Biochemist: The target is an anti-sigma factor antagonist from an Actinomycetes bacterium, and the binder is a nanobody. Each chain is numbered sequentially.
Target sequence: MGVGFEAEVDAGVVRIALSGDLDVSTAPSVEERLVELEDGGAERVILDLRGLGFIDSTGLSLLINADRRARRAGRRVTIVSGTGAPRRILETTGLKGRLDIVEDEPSSADAAEG
Starting nanobody, our first template: QVQLVESVGGLVQPGDSLRLSCAASGPRSDFLSMAWFRQVPGKEREFVSHISRGGRTNYADSVEGRFTISRDSAKRTVYLQMNTLAPEDTAAYYCAASTKWSDSYSNPSVYSSWGQGTLVTVSS

Predicted complex (target, then binder):
């Protein structure tokens, strides 16, 4: 069981939803896709982890590197942790205070400009 | 209501070059993928070329080395430069776009927006 990767763009916001396992075997391909989407120019990137059942130190490094790349480029990365395993790991490692993390994202219908 | 509008195609001779453009307009003309397909009557649409938002390009084997896909800096117009045209390139050419990511860029079903098509004829 690998990792699912879905992405969509709307008005300069690129939303990426991950599912399954983000670990040493899956993280490289996810990072390759993520960098490609970042290189296309985005005002904001939303990285939604709510579908992940597992994330290890390699997956955490992917998040840290994504944040570092975004800061260098003057864009925002927001990480949606949900309430499951990704949230617990982000809290335990102290990354919640270093990354822009929210538990849930308002639905597009509720929060979207239109 | 994204609209994709292709440039006028043309009638050209074998060996000639032609450049097609496709401009996106409307409130949601921001895409992760843009592509060109072509269709000969009686056959399914055939993948020609794809470009991602980040600039990665892909080509059908039949056109690689002869055709080049590119985008303008605003990423609202895609171009297809067609060199060394041959009669087998005669077709209606369609541009397509998607706001969603897909590794299946050569499959027409992954694209949600389509142009009206423009005819390119390569005579003998």
């Amino acid at each position: 069981m690998g990792v699912g990767f879905e992405a969509e763009v709307d008005a300069g916001v690129v939303r990426i939803a991950l599912s399954g396992d983000l670990d040493v075997s899956t993280a490289p391909s996810v990072e390759e896709r993520l960098v490609e989407l970042e290189d296309g120019g985005a005002e904001r990137v939303i990285l939604d982890l709510r579908g992940l059942g597992f994330i290890d130190s390699t997956g955490l490094s992917l998040l840290i590197n994504a944040d570092r790349r975004a800061r260098r480029a003057g864009r925002r990365v927001t990480i949606v942790s949900g309430t499951g395993a990704p949230r617990r790991i982000l809290e335990t490692t102290g990354l919640k205070g270093r990354l822009d993390i929210v538990e849930d994202e308002p639905s597009s219908a509720d929060a979207a400009e239109g | 209501q994204v609209q994709l509008v292709e440039s006028v195609g043309g009638l050209v001779q074998p060996g000639d070059s032609l450049r097609l453009s496709c401009a996106a307009s409307g409130p949601r003309s921001d895409f992760l993928s843009m592509a060109w397909f072509r269709q000969v009557p009686g056959k399914e649409r055939e993948f020609v070329s794809h470009i991602s938002r980040g600039g990665r390009t892909n080509y059908a084997d039949s056109v690689e080395g002869r055709f080049t896909i590119s985008r303008d800096s605003a990423k609202r117009t895609v171009y297809l430069q067609m060199n060394t045209l041959a009669p087998e390139d005669t077709a209606a050419y369609y541009c397509a776009a998607s706001t969603k990511w897909s590794d299946s860029y050569s499959n027409p079903s992954v694209y949600s927006s389509w142009g009206q098509g423009t005819l390119v004829t390569v005579s003998s």
The structures, contacts and changes in binding we discuss all come from a computational model; none has been observed in an experiment. The first design puts serine in place of Asp30 and methionine in place of Leu32, both in CDR1. In the template, Asp30 sits against the target's Val9 and its side chain hydrogen-bonds to the backbone of Gly12. Leu32 lies on the target's Ala7, Glu8, Val9 and Leu37. What happens?

Structural biologist: This pair is expected to hurt badly, so the template stays as it is. The model finds no dependable placement for the variant, which leaves no new contacts to compare. Neither swap can be singled out, and the contacts don't explain the loss.

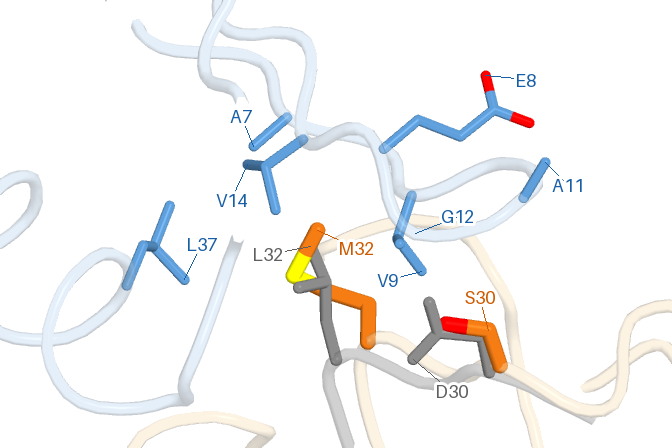
Serine in place of Asp30 and methionine in place of Leu32, with old side chains gray, new ones orange, and target residues including Ala7, Val9, Gly12 and Leu37 blue. Here and below, any dashes link polar atoms that lie close in one sampled model; the description keeps to bonds found in a majority of the models.

Biochemist: Next, asparagine replaces Arg28 in CDR1 and tyrosine replaces Arg53 in CDR2. Arg28 just grazes the target's Asp10. Arg53 rests on Gly40, and its side chain hydrogen-bonds to the backbone of Gly40 and Gly41.

Structural biologist: Together they are expected to help, and both carry forward into a new template. Tyr53 now spreads over the target's Val14, Leu37, Gly40 and Ala42, while Asn28 still only grazes Asp10. The binder's Lys75 also gains a hydrogen bond to the backbone of Gly40. A likely reason is that an aromatic ring suits this largely nonpolar patch better than a charged chain, though the swaps were not separated.

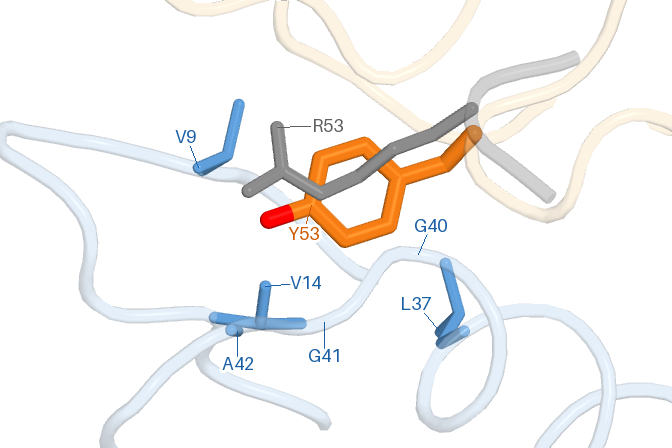
Tyrosine in place of Arg53, drawn with the target's Val9, Val14, Leu37, Gly40, Gly41 and Ala42.

Biochemist: Now glutamate in place of Asp30 and lysine in place of Arg56. In this template Asp30 touches Val9 and hydrogen-bonds to the backbone of the target's Ala11 and Gly12. Arg56, in CDR2, forms a salt bridge with the target's Glu36.

Structural biologist: The pair is expected to make almost no difference, so the template is kept. Glu30 stays against Val9 but drops the hydrogen bonds; Lys56 rests on Glu36 without a salt bridge. Perhaps it matters that both swaps preserve charge, negative at 30 and positive at 56.

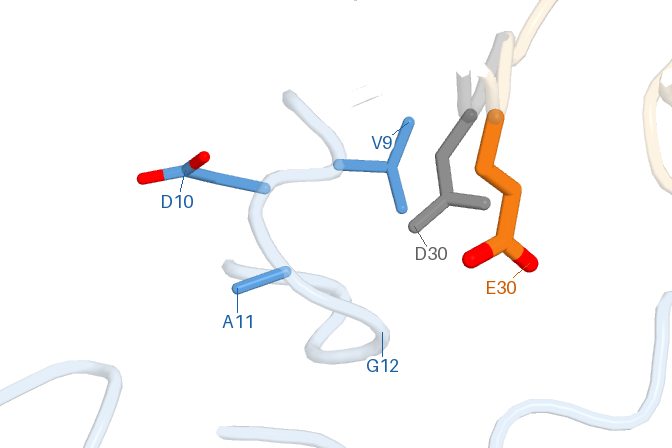
Glutamate in place of Asp30, drawn with the target's Val9, Asp10, Ala11 and Gly12.

Biochemist: What about aspartate in place of Tyr53 with glutamate in place of Gly54? Tyr53 covers Val14, Leu37, Gly40 and Ala42, and Gly54 pairs backbone to backbone with the target's Glu36.

Structural biologist: That is expected to hurt severely, and the template stands. No reliable pose emerges, so the new contacts are unknown. One plausible reason is repulsion: two negative charges arrive close to Glu36. Which swap costs more can't be told.

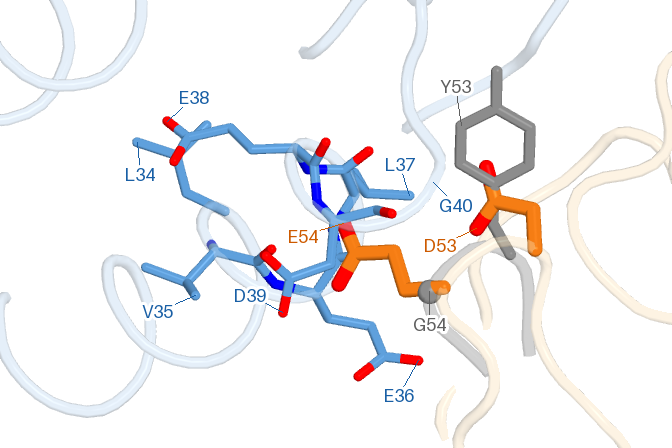
Aspartate in place of Tyr53 and glutamate in place of Gly54, laid onto the earlier design's pose, with target residues from Leu34 to Gly40.

Biochemist: A milder change at 53, then: phenylalanine in place of Tyr53, alongside serine in place of Asn28. The tyrosine has the same four neighbours as before, and Asn28 grazes Asp10.

Structural biologist: This design is expected to hurt, though less drastically, and the template is unchanged. Phe53 keeps Leu37, Gly40 and Ala42 but loses Val14, and Ser28 has no steady contact with the target. The ring survives while its polar hydroxyl goes, which may matter, but the serine could share the blame.

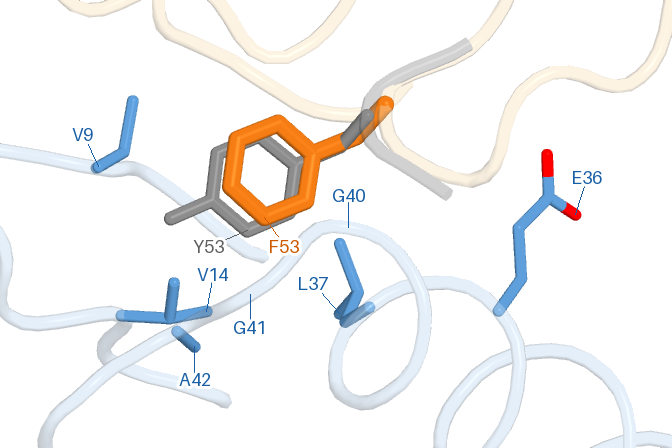
Phenylalanine in place of Tyr53, drawn with the target's Val9, Val14, Glu36, Leu37, Gly40, Gly41 and Ala42.

Biochemist: Consider lysine in place of Arg56 again, this time with aspartate in place of Ser104 in CDR3. Arg56 has its salt bridge to Glu36; Ser104 has no lasting contact with the target.

Structural biologist: The prediction is essentially flat, so neither swap is adopted. Lys56 makes only slight contact with Glu36, and Asp104 remains free of the target. Lysine's retained positive charge may be enough near Glu36.

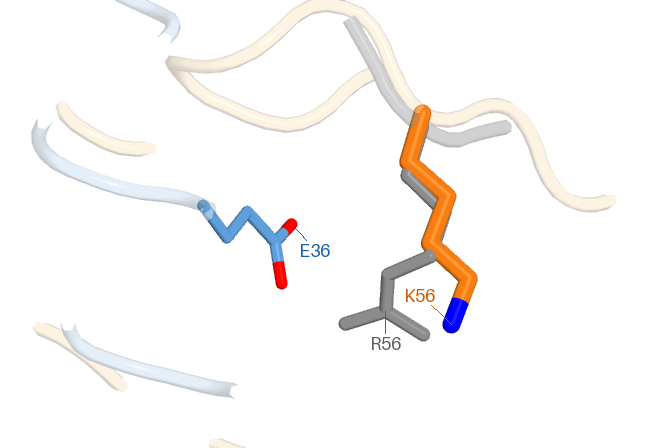
Lysine in place of Arg56, drawn with the target's Glu36.

Biochemist: And the same lysine in place of Arg56, but with threonine in place of Val110, another CDR3 residue with no steady target contact?

Structural biologist: Again, no meaningful change is expected, and the template remains. Lys56 lies against Glu36 without the salt bridge, and Thr110 touches nothing on the target consistently. The same inference holds: position 56 seems to tolerate either positive side chain in this template.

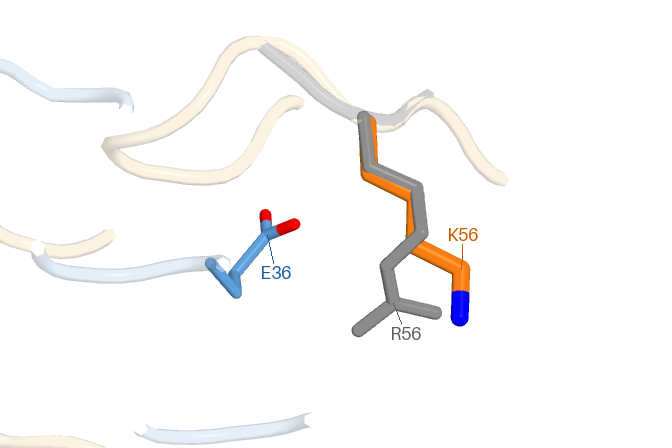
Lysine in place of Arg56 in the design that also changes Val110, drawn with the target's Glu36.

Biochemist: Moving along CDR3, glutamate replaces Thr99 and tyrosine replaces Lys100. Thr99 hydrogen-bonds to the target's Glu8 and pairs backbone to backbone with Val9. Lys100 rests on Glu8.

Structural biologist: Expect this to hurt a great deal; the template holds. The model can't place the variant with confidence. Charge offers a likely reason: the design adds a negative side chain and removes a positive one beside the acidic Glu8.

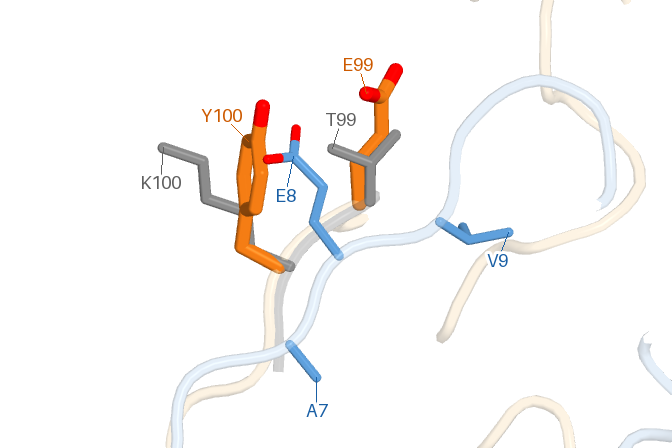
Glutamate in place of Thr99 and tyrosine in place of Lys100, laid onto the earlier design's pose, with the target's Ala7, Glu8 and Val9.

Biochemist: Here is phenylalanine in place of Tyr53 once more, now with asparagine in place of Ser52. Ser52 hydrogen-bonds to Glu36, and Tyr53 covers its usual patch.

Structural biologist: The pair is expected to hurt badly, so the template doesn't move. Yet Asn52 keeps the hydrogen bond to Glu36, and Phe53 touches Leu37, Gly40, Gly41 and Ala42, missing only Val14. Those contacts don't account for so large a loss.

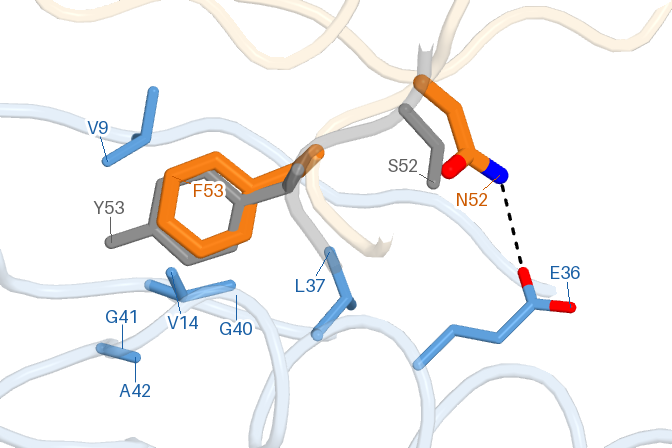
Phenylalanine in place of Tyr53 and asparagine in place of Ser52, drawn with target residues including Val14, Glu36, Leu37 and Ala42.

Biochemist: Next comes leucine in place of Ser33 in CDR1, with lysine in place of Thr99. Ser33 has no steady target contact; Thr99 has its hydrogen bond to Glu8 and its backbone pairing with Val9.

Structural biologist: This one is expected to help, and both swaps join the template. Lys99 keeps the backbone pairing and lies against Val9, but gives up the bond to Glu8. Leu33 still doesn't touch the target steadily. Elsewhere, Tyr53 gains a hydrogen bond to the backbone of Ala42, while Asp30 loses its bond to the backbone of Ala11 and Trp101 its contact with the target's Arg33. A positive charge near acidic Glu8 and Asp10 may be favorable, but leucine's share is unknown.

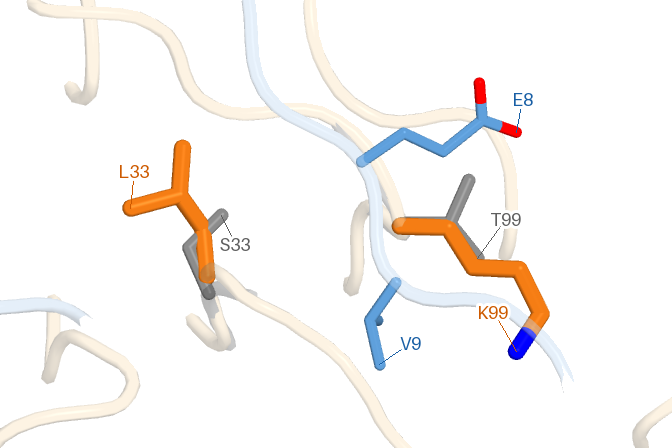
Lysine in place of Thr99 and leucine in place of Ser33, drawn with the target's Glu8 and Val9.

Biochemist: On that new template, try asparagine in place of Gly54 and glycine in place of Asp103. Gly54 pairs with Glu36 through backbone, and Asp103, in CDR3, forms a salt bridge with Arg33 of the target.

Structural biologist: A large loss is expected, and the template is retained. Asn54 touches Glu36 and Asp39 but loses the backbone pairing; Gly103 touches nothing steadily. Tyr53 reaches Val9 but loses its bond to Ala42, Trp101 leaves Ala7, and the binder's Ser102 meets the target's Glu6. Losing the charge partner for Arg33 is a likely contributor, not an isolated cause.

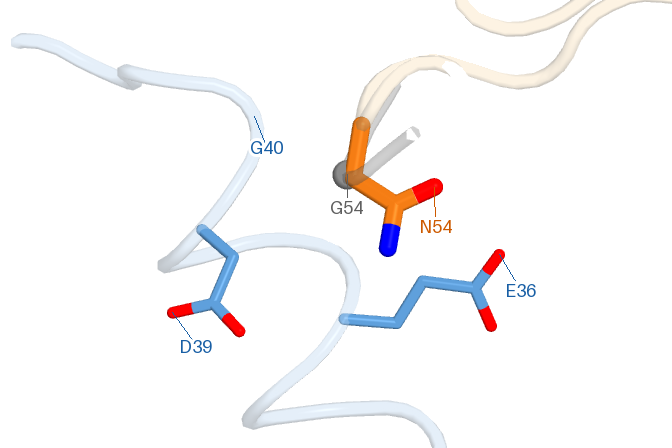
Asparagine in place of Gly54, drawn with the target's Glu36, Asp39 and Gly40.

Biochemist: Then aspartate in place of Tyr53 with lysine in place of Arg56. Tyr53 now has its hydrogen bond to Ala42 as well as its four neighbours. Arg56 forms salt bridges with the target's Glu32 and Glu36, and its backbone hydrogen-bonds to Glu36.

Structural biologist: It is expected to hurt, so nothing carries over. Asp53 touches only Gly40, Lys56 just rests on Glu36, and Gly54 loses its backbone pairing. A small charged side chain probably covers the nonpolar patch poorly, though lysine may contribute here too.

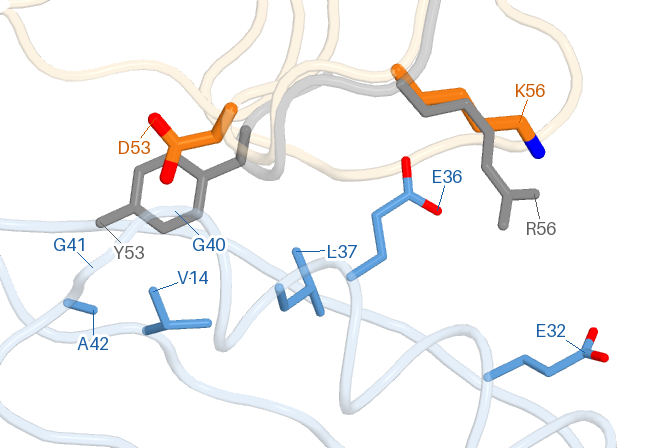
Aspartate in place of Tyr53 and lysine in place of Arg56, drawn with target residues including Val14, Glu32, Glu36, Leu37 and Ala42.

Biochemist: Back to CDR1: alanine in place of Leu32, plus lysine in place of Arg56. Leu32 covers Ala7, Glu8, Val9 and Leu37, and Arg56 has the contacts just described.

Structural biologist: This too is expected to hurt, leaving the template alone. Ala32 reaches only Val9, and Lys56 rests on Glu36. Asn28 loses hydrogen bonds to Asp10 and the backbone of Ala11, and Gly54 loses its pairing. Tyr53 gains contact with Val9, and Lys99 a salt bridge with Asp10. Alanine is probably too small to replace leucine's nonpolar contact, but the pair leaves that unproven.

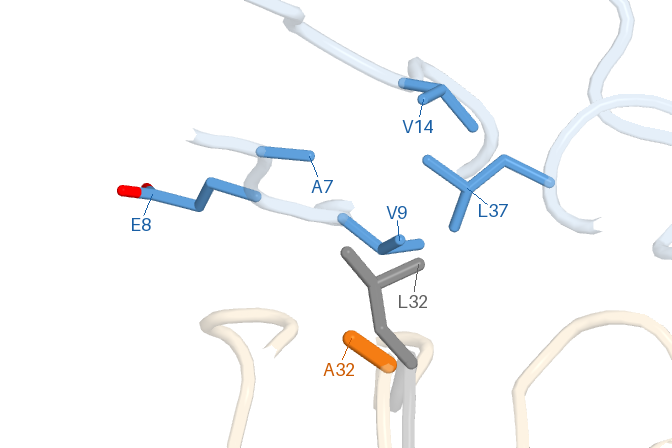
Alanine in place of Leu32, drawn with the target's Ala7, Glu8, Val9, Val14 and Leu37.

Biochemist: How about histidine in place of Tyr53 and isoleucine in place of Arg56, starting from those same tyrosine and arginine contacts?

Structural biologist: The design is expected to hurt severely, and the template persists. His53 touches Leu37 and Gly40 and hydrogen-bonds to their backbone, but misses Val14 and Ala42. Ile56 still rests on Glu36, while Gly54's pairing disappears. Uncharged isoleucine can't form salt bridges with Glu32 and Glu36, a plausible part of the loss.

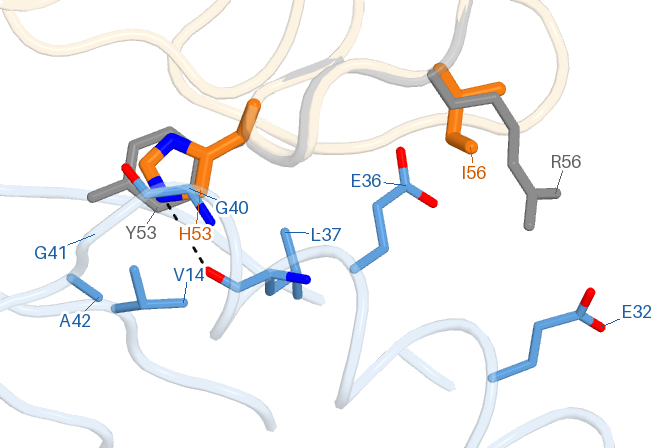
Histidine in place of Tyr53 and isoleucine in place of Arg56, drawn with target residues including Val14, Glu32, Glu36, Leu37 and Gly40.

Biochemist: Now arginine in place of Tyr53, with glycine in place of Asp30. Tyr53 keeps its patch and its Ala42 bond; Asp30 now touches just Val9.

Structural biologist: Expect serious harm, with no change to the template. Arg53 gains a salt bridge with the target's Glu43 but otherwise touches only Gly40, and Gly30 scarcely meets Val9. The new charge pair apparently doesn't repay the lost nonpolar contact, although glycine may add to the cost.

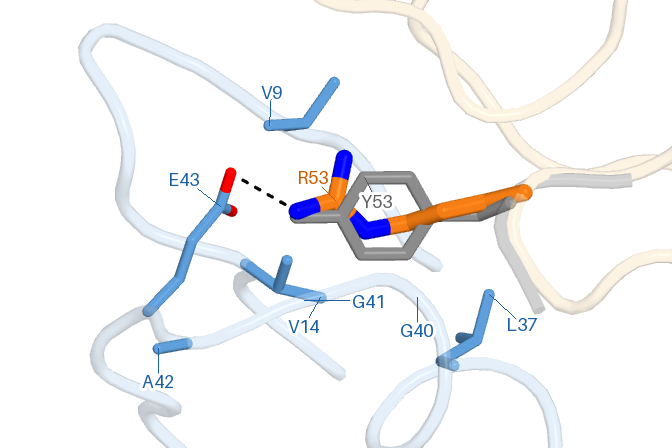
Arginine in place of Tyr53, drawn with target residues including Val14, Leu37, Gly40, Ala42 and Glu43.

Biochemist: Lastly, serine in place of Tyr53 and lysine in place of Asn28. Asn28 rests on Asp10 and hydrogen-bonds to it and to the backbone of Ala11. Tyr53 is as before.

Structural biologist: That is expected to hurt, so the template stays. Ser53 makes only faint contact with Glu36, Leu37, Asp39 and Gly40; Lys28 has no steady contact, and Gly54's pairing is lost. Serine is likely too small to cover the patch, but the lysine clouds the verdict.

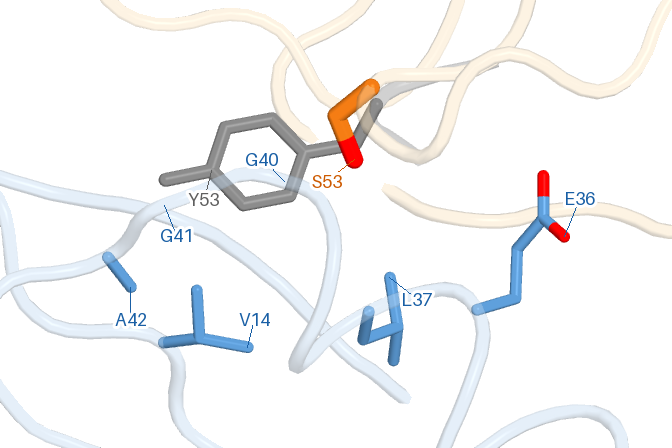
Serine in place of Tyr53, drawn with the target's Val14, Glu36, Leu37, Gly40, Gly41 and Ala42.

Biochemist: So which design finishes best?

Structural biologist: The template carrying Asn28, Leu33, Tyr53 and Lys99. Against the starting nanobody, those four swaps together are expected to help greatly.
Best design: QVQLVESVGGLVQPGDSLRLSCAASGPNSDFLLMAWFRQVPGKEREFVSHISYGGRTNYADSVEGRFTISRDSAKRTVYLQMNTLAPEDTAAYYCAASKKWSDSYSNPSVYSSWGQGTLVTVSS

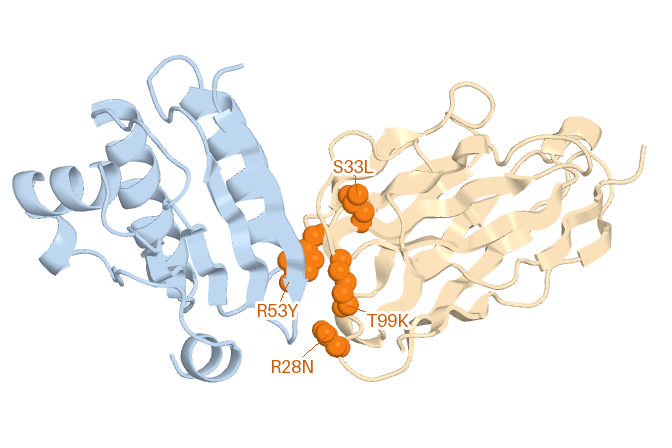
The whole final complex, with the target pale blue, the binder pale orange, and the side chains that differ from the start shown as orange spheres.

Biochemist: What does this target want from a binder?

Structural biologist: At 53, the predictions favor tyrosine over the nonpolar patch of Val14, Leu37, Gly40 and Ala42. Phenylalanine, histidine, serine, aspartate and arginine all appear in weaker designs, though always with a partner swap. At 32, they favor leucine; methionine and alanine appear only in losing pairs.

Biochemist: And the charged and polar positions?

Structural biologist: Keep a positive side chain at 56 facing Glu32 and Glu36. Lysine looks equivalent to arginine in the earlier template, but that isn't established in the later one. Lysine at 99 and 100 suits the acidic stretch around Glu8, and Asp103 answers Arg33. An acidic residue at 30 seems the safe choice. Gly54 and Ser52 are best left alone, and Asn28 looks useful, though its effect was never isolated. Above all, avoid adding negative charge beside Glu8 or Glu36, and avoid trading Tyr53 for a small or charged side chain. Trp101, which lies on Phe5, Ala7, Glu36 and Leu37, was never varied, so its importance is only inferred from its contacts.